Designing a minibinder for a J domain-containing protein

The target is a J domain-containing protein from Microvirga.

Target sequence: MVHILIAALNQMRDERDAAISTIATLVKERTRIRAHMTTKSRSPEKPNSLYRNVGLDENCPDFLLKAARMAYRKHFHPDVHPERDRAEAENRFKEVEAVFEKITRLRGR

Starting binder: MSEEEREEALEEAEENYKLAKEGLESEKSKIMALELYEEAKEAIKEAETSEEVLAAQIKFLKELIEVLEND

A model of the two together, with the target as the first chain:
Amino acid sequence: MVHILIAALNQMRDERDAAISTIATLVKERTRIRAHMTTKSRSPEKPNSLYRNVGLDENCPDFLLKAARMAYRKHFHPDVHPERDRAEAENRFKEVEAVFEKITRLRGR
Amino acid sequence: MSEEEREEALEEAEENYKLAKEGLESEKSKIMALELYEEAKEAIKEAETSEEVLAAQIKFLKELIEVLEND
């Protein structure tokens, strides 16, 4: 009886320790991958990178941000492009809108 | 079961939570990890036996692994 209980508790301790090791391994691998991506210096999620993608300063006033968004919407609108260019214009329209949506979230709107 | 054992389990849970949070990228996953950590703290505080503390620890750690794998 007692040796069975001791063995069961020790098995649980081993399971706990294995789970801790698994977490450490997963985090280490994820940190290694993230460091590699950071060394390549390409992060579309950086605030400064977002503003630069649309030609703006991160300190630009809200009225300029709104005006720029409207200008980009007009420029990339599929209707103002020849049919052969509409797919690319639509893709660019979506890409630029995604950037402005992320900027709006960063500003708390 | 001693209060030192409980305190050790709480410290270990905090350490593993902080490590997992450091490894997580999505906000959804970070929120899930926080919720799991709060639940684990309550379970460890309410445990009356060493078996109950270990069960709470194992449950929490396995849930964190799932969050990390699905992040």
């Amino acid at each position: 009886m007692v040796h069975i209980l001791i063995a069961a508790l020790n098995q649980m301790r081993d399971e706990r320790d294995a789970a801790i090791s698994t977490i450490a391994t997963l985090v280490k691998e994820r940190t290694r991958i993230r460091a590699h991506m950071t060394t390549k210096s390409r992060s579309p999620e950086k605030p400064n990178s977002l503003y630069r993608n649309v030609g703006l300063d991160e300190n630009c006033p809200d009225f300029l941000l709104k005006a720029a968004r409207m200008a980009y919407r007009k420029h990339f609108h599929p209707d103002v492009h020849p049919e052969r260019d509409r797919a690319e214009a639509e893709n660019r329209f979506k890409e630029v809108e995604a950037v402005f949506e992320k900027i709006t979230r960063l500003r708390g709107r | 079961m001693s209060e030192e054992e409980r305190e050790e389990a709480l410290e270990e849970a905090e350490e593993n939570y902080k490590l997992a949070k450091e490894g997580l990228e999505s906000e959804k996953s970070k929120i899930m990890a926080l919720e799991l950590y709060e639940e684990a703290k309550e379970a460890i505080k309410e445990a009356e036996t060493s078996e109950e503390v270990l069960a709470a620890q194992i449950k929490f750690l396995k849930e964190l692994i799932e969050v990390l794998e699905n992040d």

Every structure and every change in binding described here comes from computation, not measurement.

Trial 1. What does Leu68→Asn do to the starting binder, our first working design? Leu68, in helix 3, rests against the target's Ile23, Leu26 and Val27. Result: Predicted affinity is about unchanged, and leucine stays. Asparagine only grazes the target, so this hydrophobic contact seems dispensable, unless new contacts elsewhere compensate.

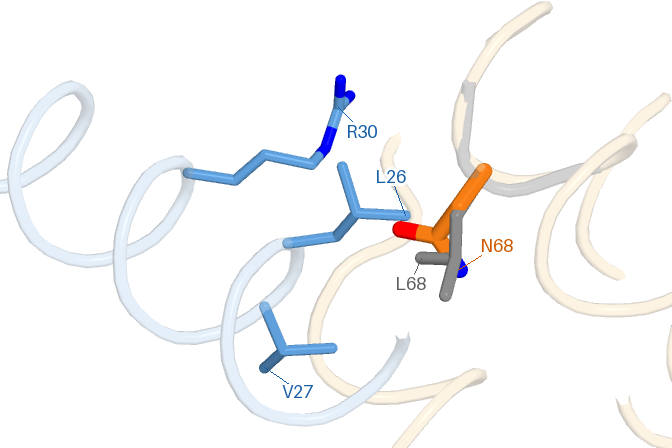
Leu68→Asn near target Leu26, Val27 and Arg30, with the old side chain gray, the new one orange and the target's residues blue. The close-ups each come from a single predicted structure, whose polar contacts are dashed; a bond that most other predictions lack is treated as absent in the text.

Trial 2. How does Asn16→Thr + Glu51→Gln + Gln57→Ile fare? Asn16 grazes the target's Ile20, Glu51 touches its Met12, and Gln57 hydrogen-bonds to its Arg16. Result: Predicted affinity increases, and this becomes the working design. Thr16 meets target Ile23, Gln51 still touches Met12, and Ile57 lies against Arg16 without the hydrogen bond. Added nonpolar contact may help, though no swap can be credited alone.

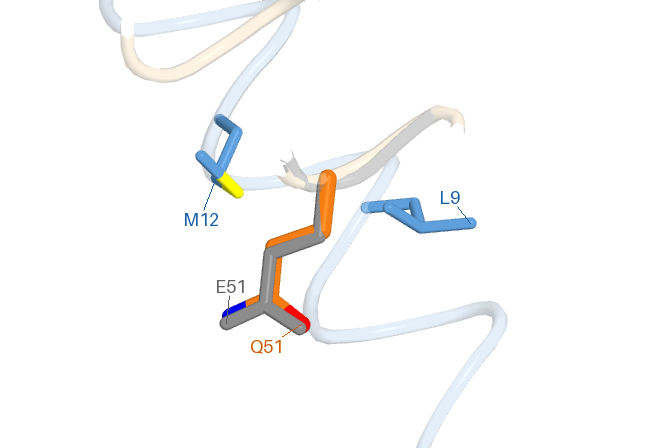
Glu51→Gln beside target Leu9 and Met12.

Trial 3. What follows from Glu27→Asp + Lys41→Phe + Ile65→Ala? Glu27 bonds to the target's Asn53 and Arg92, Lys41 sits near its Arg84, and Ile65 covers its Ala19, Thr22 and Ile23. Result: The variant scores below the working design and is dropped. The binder shifts, Asp27 and Phe41 find no stable partners, and Ala65 hardly reaches the target. Shortening two contacting side chains may loosen the fit.

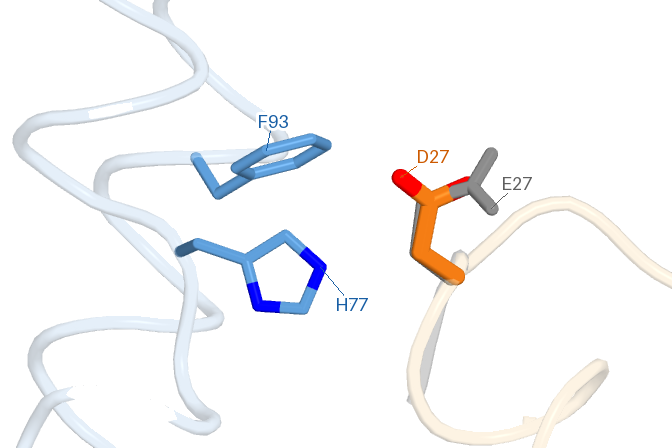
Glu27→Asp, with the old binder overlaid on the new pose and target His77 and Phe93 drawn.

Trial 4. What about Lys30→Gln + Glu38→Pro + Ile58→Val? Lys30 touches the target's Arg92, Glu38 lies near its Asp85, and Ile58 contacts its Met12, Glu15 and Arg16. Result: Predicted affinity decreases sharply, so none is kept. The binder moves, positions 30 and 38 disengage, and Val58 retains only target Arg16. Proline, lacking a backbone amide hydrogen, may disrupt helix 2.

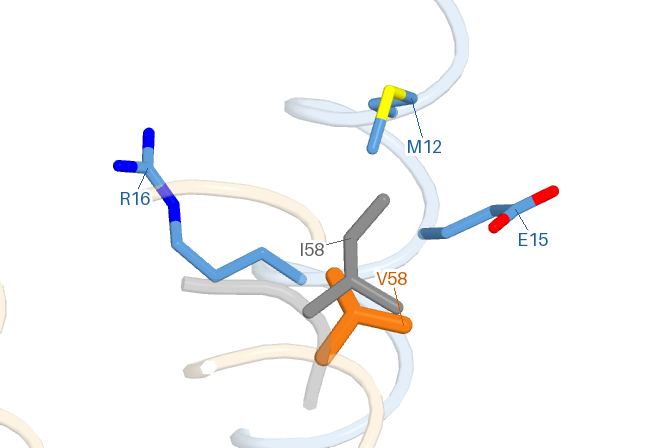
Ile58→Val beside target Met12, Glu15 and Arg16.

Trial 5. What happens with Glu35→Asp? Glu35, in helix 2, hydrogen-bonds to the target's His75. Result: It scores above the working design and replaces it. Asp35 keeps that bond and adds a salt bridge to target Arg84, which binder Leu34 now touches too. The shorter side chain probably places its negative charge where both partners can reach it.

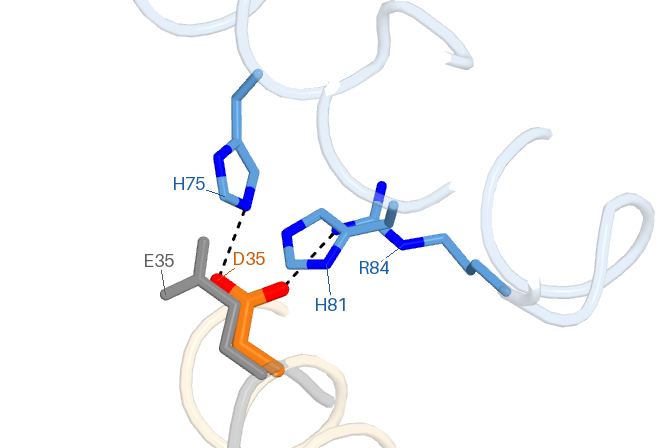
Glu35→Asp among target His75, His81 and Arg84.

Trial 6. How does Tyr17→Arg + Glu22→Asn + Glu27→Asp compare? Tyr17 hydrogen-bonds to the target's Glu88, Glu22's backbone to its Arg34, and Glu27 engages its Asn53, Arg92, Glu95 and Val96. Result: A large decrease in predicted affinity rules the set out. Asn22 preserves the backbone bond, but Arg17 and Asp27 make no lasting contact. Aspartate may be too short at 27, although it is never tested alone.

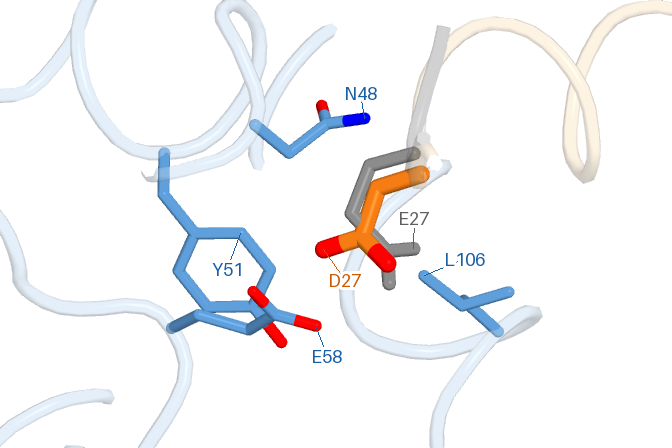
Glu27→Asp, with the old binder overlaid on the new pose and target Asn48, Tyr51, Glu58 and Leu106 drawn.

Trial 7. What comes of Lys28→Asp + Lys30→Arg + Leu34→Phe? Lys28 lies on the target's Val54 and Gly55, Lys30 on its Arg92, and Leu34 on its Arg84 and Glu88. Result: This scores far below the working design and is discarded. Arg30 gains a salt bridge to target Glu95 and Phe34 reaches target Phe76 and His81, but Asp28 keeps only a backbone bond. Binder Asp35 loses its bridge to Arg84, perhaps because the neighboring ring crowds the site.

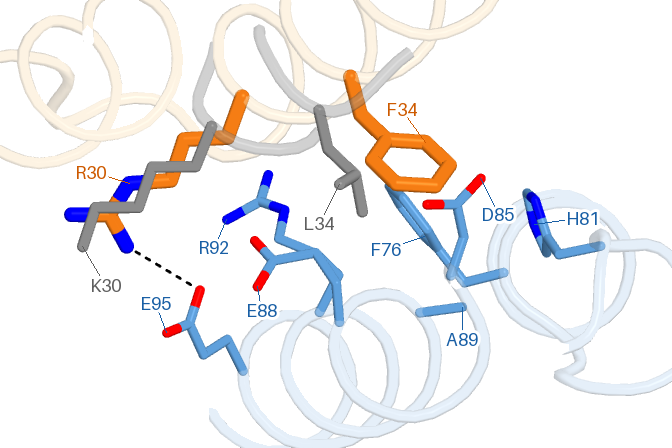
Leu34→Phe and Lys30→Arg near target Phe76, His81, Glu88, Arg92 and Glu95.

Trial 8. What is the effect of Glu38→Ala + Lys62→Ile? Glu38 contacts the target's Arg84 and the backbone of its Asp85, while Lys62 forms a salt bridge with its Glu15. Result: Predicted affinity increases, and both swaps enter the working design. Ile62 leaves the interface, Ala38 nestles against target Glu83 and Arg84, and binder Asp35 and Glu39 now touch target His81. A small, uncharged residue may let helix 2 settle closer to this acid-rich loop, though the swaps are not separated.

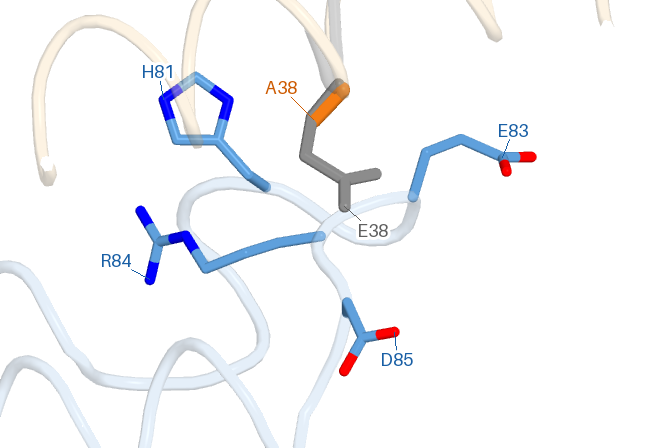
Glu38→Ala beside target His81, Glu83, Arg84 and Asp85.

Trial 9. What does Asp71→Met change? Asp71, the binder's last residue, forms a salt bridge with the target's Arg30. Result: Predicted affinity decreases steeply, so aspartate stays. Methionine still touches the arginine but cannot pair with its charge, which probably explains the loss. Binder Thr16 and Lys28 also give up contacts.

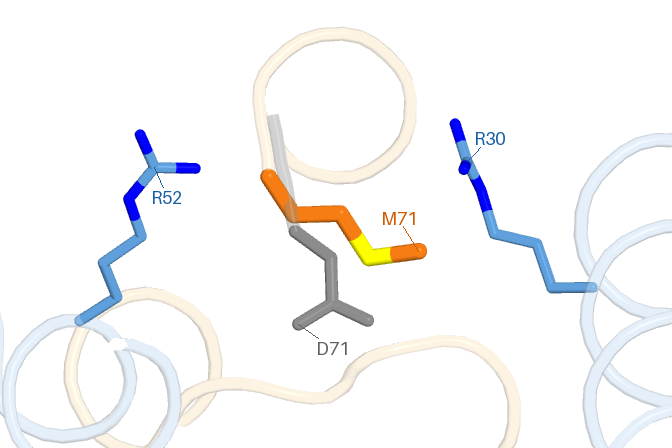
Asp71→Met near target Arg30 and Arg52.

Trial 10. Where does Glu25→Asn + Glu42→Asp + Leu54→Phe lead? Glu25 pairs with the target's Arg34, Glu42 brushes its Pro82 and Glu83, and Leu54 sits among its Leu9, Met12, Arg13 and Arg16. Result: The variant scores about level with the working design, which stands. Asn25 hydrogen-bonds to Arg34, Asp42 lies near the like-charged Glu83, and Phe54 keeps all of leucine's partners. That patch apparently has room for a ring.

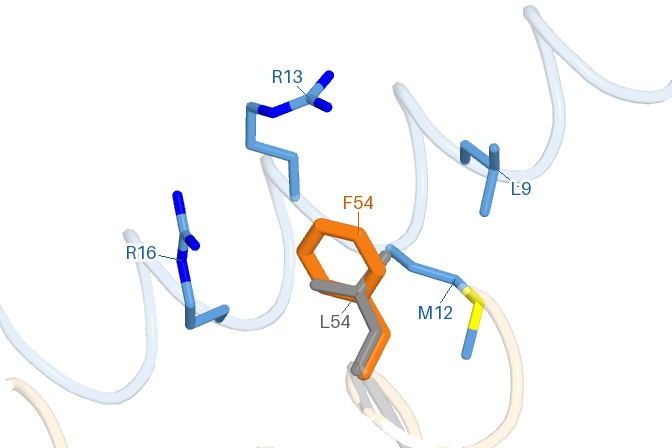
Leu54→Phe against target Leu9, Met12, Arg13 and Arg16.

Trial 11. How does the binder respond to Asp35→Asn + Ile58→Thr + Leu68→Phe? Asp35 engages the target's His75, His81 and Arg84, Ile58 its Met12 and Arg16, and Leu68 its Ile23, Leu26 and Val27. Result: It scores well below the working design, and the swaps are dropped. Asn35 retains only target His75, Thr58 touches only Glu15, and Phe68 trades Ile23 for packing against Arg30. Both the missing charge and the reduced hydrophobic contact could contribute.

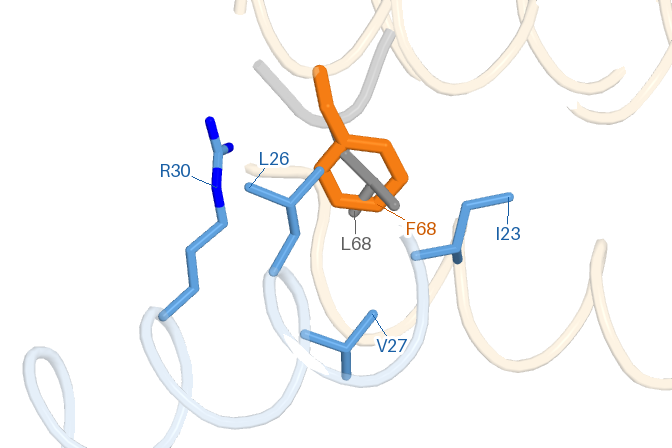
Leu68→Phe beside target Ile23, Leu26, Val27 and Arg30.

Trial 12. What happens with Lys41→Ala? Lys41 now lies along the target's Glu83 and hydrogen-bonds to its backbone. Result: Predicted affinity decreases greatly, and lysine is retained. Alanine merely brushes target Arg84, and binder Glu27 and Lys28 lose contacts at the far end of helix 2. Lysine's long reach to the loop may steady the whole helix.

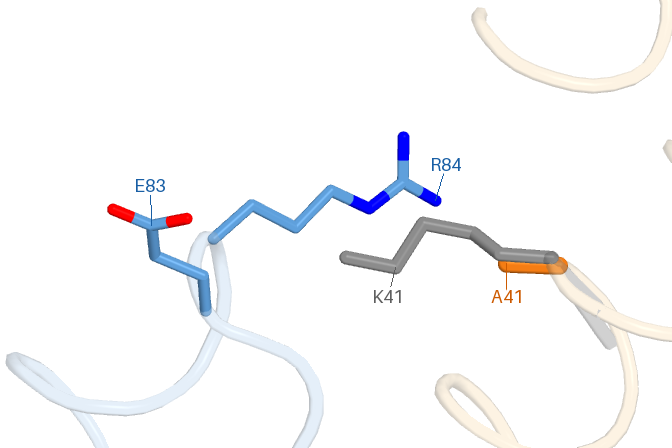
Lys41→Ala near target Glu83 and Arg84.

Trial 13. And Lys28→Met? Lys28 bonds backbone to backbone with the target's Asn53 and rests on its Val54 and Gly55. Result: Predicted affinity holds steady, and the working design is unchanged. Methionine reproduces all these contacts, suggesting that a long side chain serves here without a positive charge.

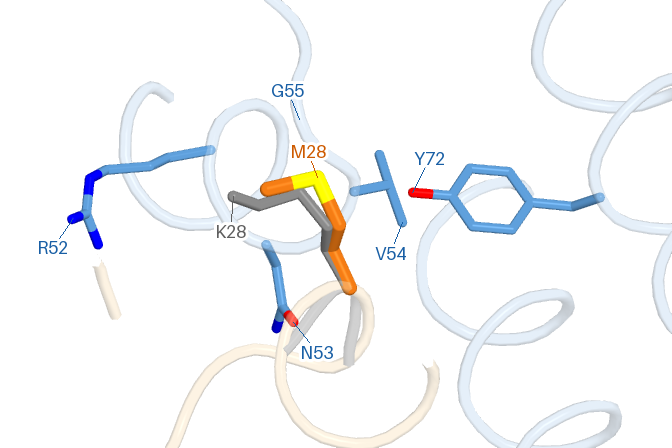
Lys28→Met beside target Asn53, Val54 and Gly55.

Trial 14. What does Leu34→Ala + Lys41→Glu bring? Leu34 fits against the target's Arg84, Glu88 and Ala89, and Lys41 holds its Glu83. Result: The pair scores far below the working design and is set aside. Neither new residue keeps a stable contact. Alanine probably leaves a gap and glutamate may be repelled by Glu83, but losing Lys41 could be enough by itself.

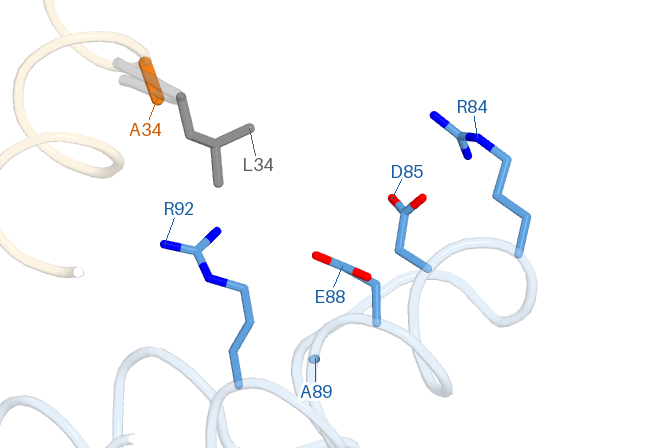
Leu34→Ala near target Arg84, Glu88 and Ala89.

Trial 15. How does Glu12→Gln + Lys21→Leu + Lys28→Met perform? Glu12 and Lys21 form salt bridges with the target's Arg16 and Glu88, respectively, and Lys28 rests on its Val54 and Gly55. Result: Predicted affinity barely moves, so nothing is adopted. Gln12 still touches Arg16, Leu21 skims Glu88, and Met28 again matches lysine. Both bridges seem expendable, perhaps because Glu12 also sits near the like-charged target Asp17.

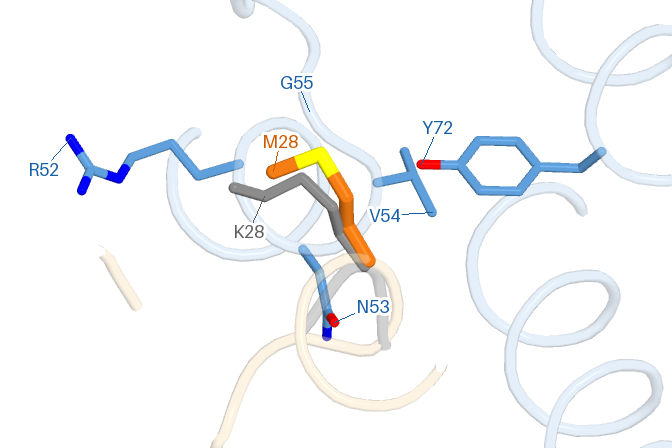
Lys28→Met with target Arg52, Asn53, Val54, Gly55 and Tyr72.

Trial 16. What about Leu34→Gln + Asp35→Gln + Gln51→Met? Leu34 and Asp35 both contact the target's Arg84 and residues nearby, while Gln51 touches its Leu5 and Leu9. Result: Predicted affinity decreases heavily, and the working design remains. Met51 lies on target Leu9 and Met12, but both new glutamines disengage. Removing a hydrophobic side chain and a salt bridge side by side likely weakens helix 2's hold.

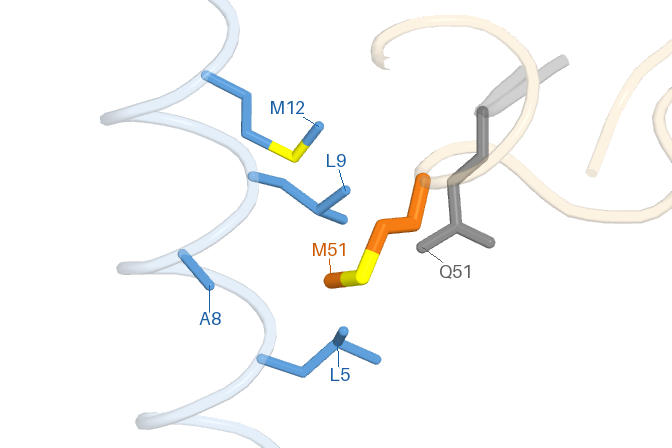
Gln51→Met near target Leu5, Ala8, Leu9 and Met12.

Trial 17. What follows from Glu12→Pro + Leu19→Gln + Ala55→Gln? Glu12 pairs with the target's Arg16, Leu19 covers its Ala24 and Val27, and Ala55 grazes its Met12. Result: Scoring far below the working design, this variant is abandoned. Pro12 loses contact, Gln19 keeps leucine's partners, and Gln55 reaches Met12. Since Gln12 was tolerated without the bridge, likelier causes are proline distorting helix 1 or a polar amide facing a nonpolar patch.

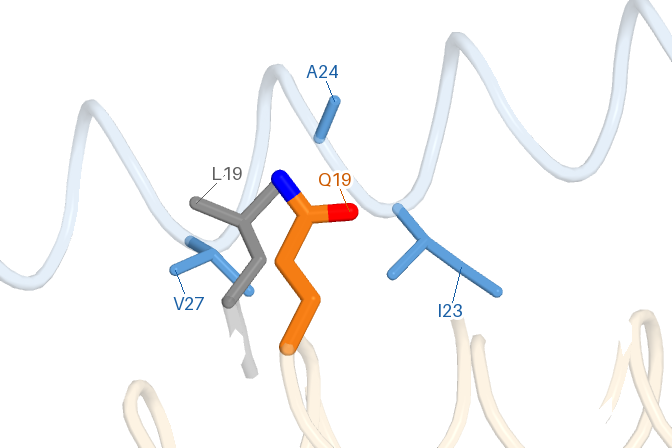
Leu19→Gln beside target Ile23, Ala24 and Val27.

Trial 18. What does Glu69→Tyr do? Glu69, near the end of helix 3, only skims the target's Leu26. Result: It scores on a par with the working design and is not kept. Tyrosine does lie against Leu26, but this peripheral contact appears to add little.

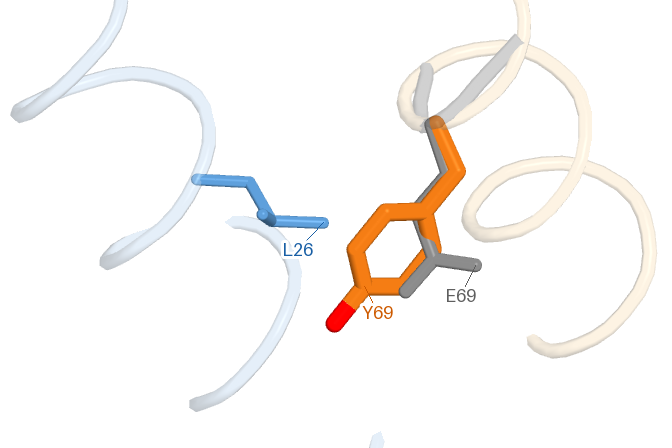
Glu69→Tyr beside target Leu26.

Trial 19. How does Glu25→Tyr + Asp35→Tyr + Ile65→Asp turn out? Glu25 and Asp35 form salt bridges with the target's Arg34 and Arg84, respectively, and Ile65 covers its Ala19, Thr22 and Ile23. Result: Predicted affinity decreases drastically, and the swaps are rejected. The binder cannot be placed reliably, so its new contacts are unknown. Removing two acids while putting a charge on a largely nonpolar surface is a plausible cause.

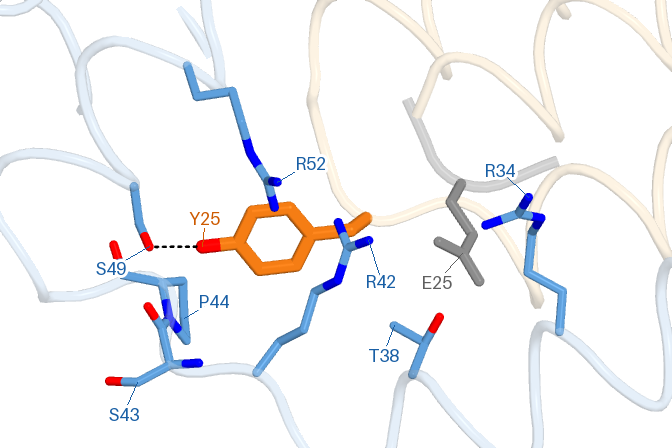
Glu25→Tyr in an uncertain pose, with target Arg34, Thr38, Arg42 and Arg52 among the residues drawn.

The best design overall comes from trial 8 and carries Asn16→Thr + Glu35→Asp + Glu38→Ala + Glu51→Gln + Gln57→Ile + Lys62→Ile. It scores far above the starting binder, and its interface is predicted with confidence.

Final binder: MSEEEREEALEEAEETYKLAKEGLESEKSKIMALDLYAEAKEAIKEAETSQEVLAAIIKFLIELIEVLEND

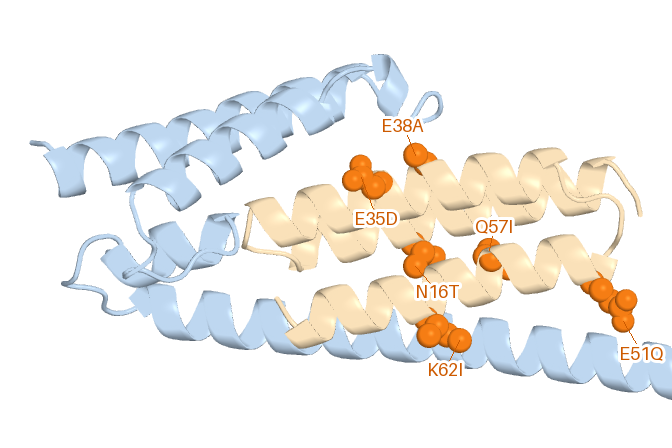
The whole final complex, target pale blue and binder pale orange, with side chains that differ from the start as orange spheres.

What does this target want from a binder? The predictions favor hydrophobic side chains at binder positions 19, 54, 57, 58, 61 and 65, along the target helix from Leu9 to Val27, with Ile31 and Leu34 covering a second patch that includes target Phe76 and Ala89. Single swaps give the clearest support to three polar anchors: Asp35 for target His75 and Arg84, Lys41 for the backbone of target Glu83, and Asp71 for target Arg30. Combined swaps suggest keeping glutamate at 27, by target Asn53 and Arg92, and a small residue at 38.

There is more freedom elsewhere: methionine at 28, phenylalanine at 54, asparagine at 68 and tyrosine at 69 all appear in designs with little change in predicted affinity. The predictions argue against removing the anchors and, less directly, against prolines within helices or small or polar replacements at 19, 34, 58 and 65.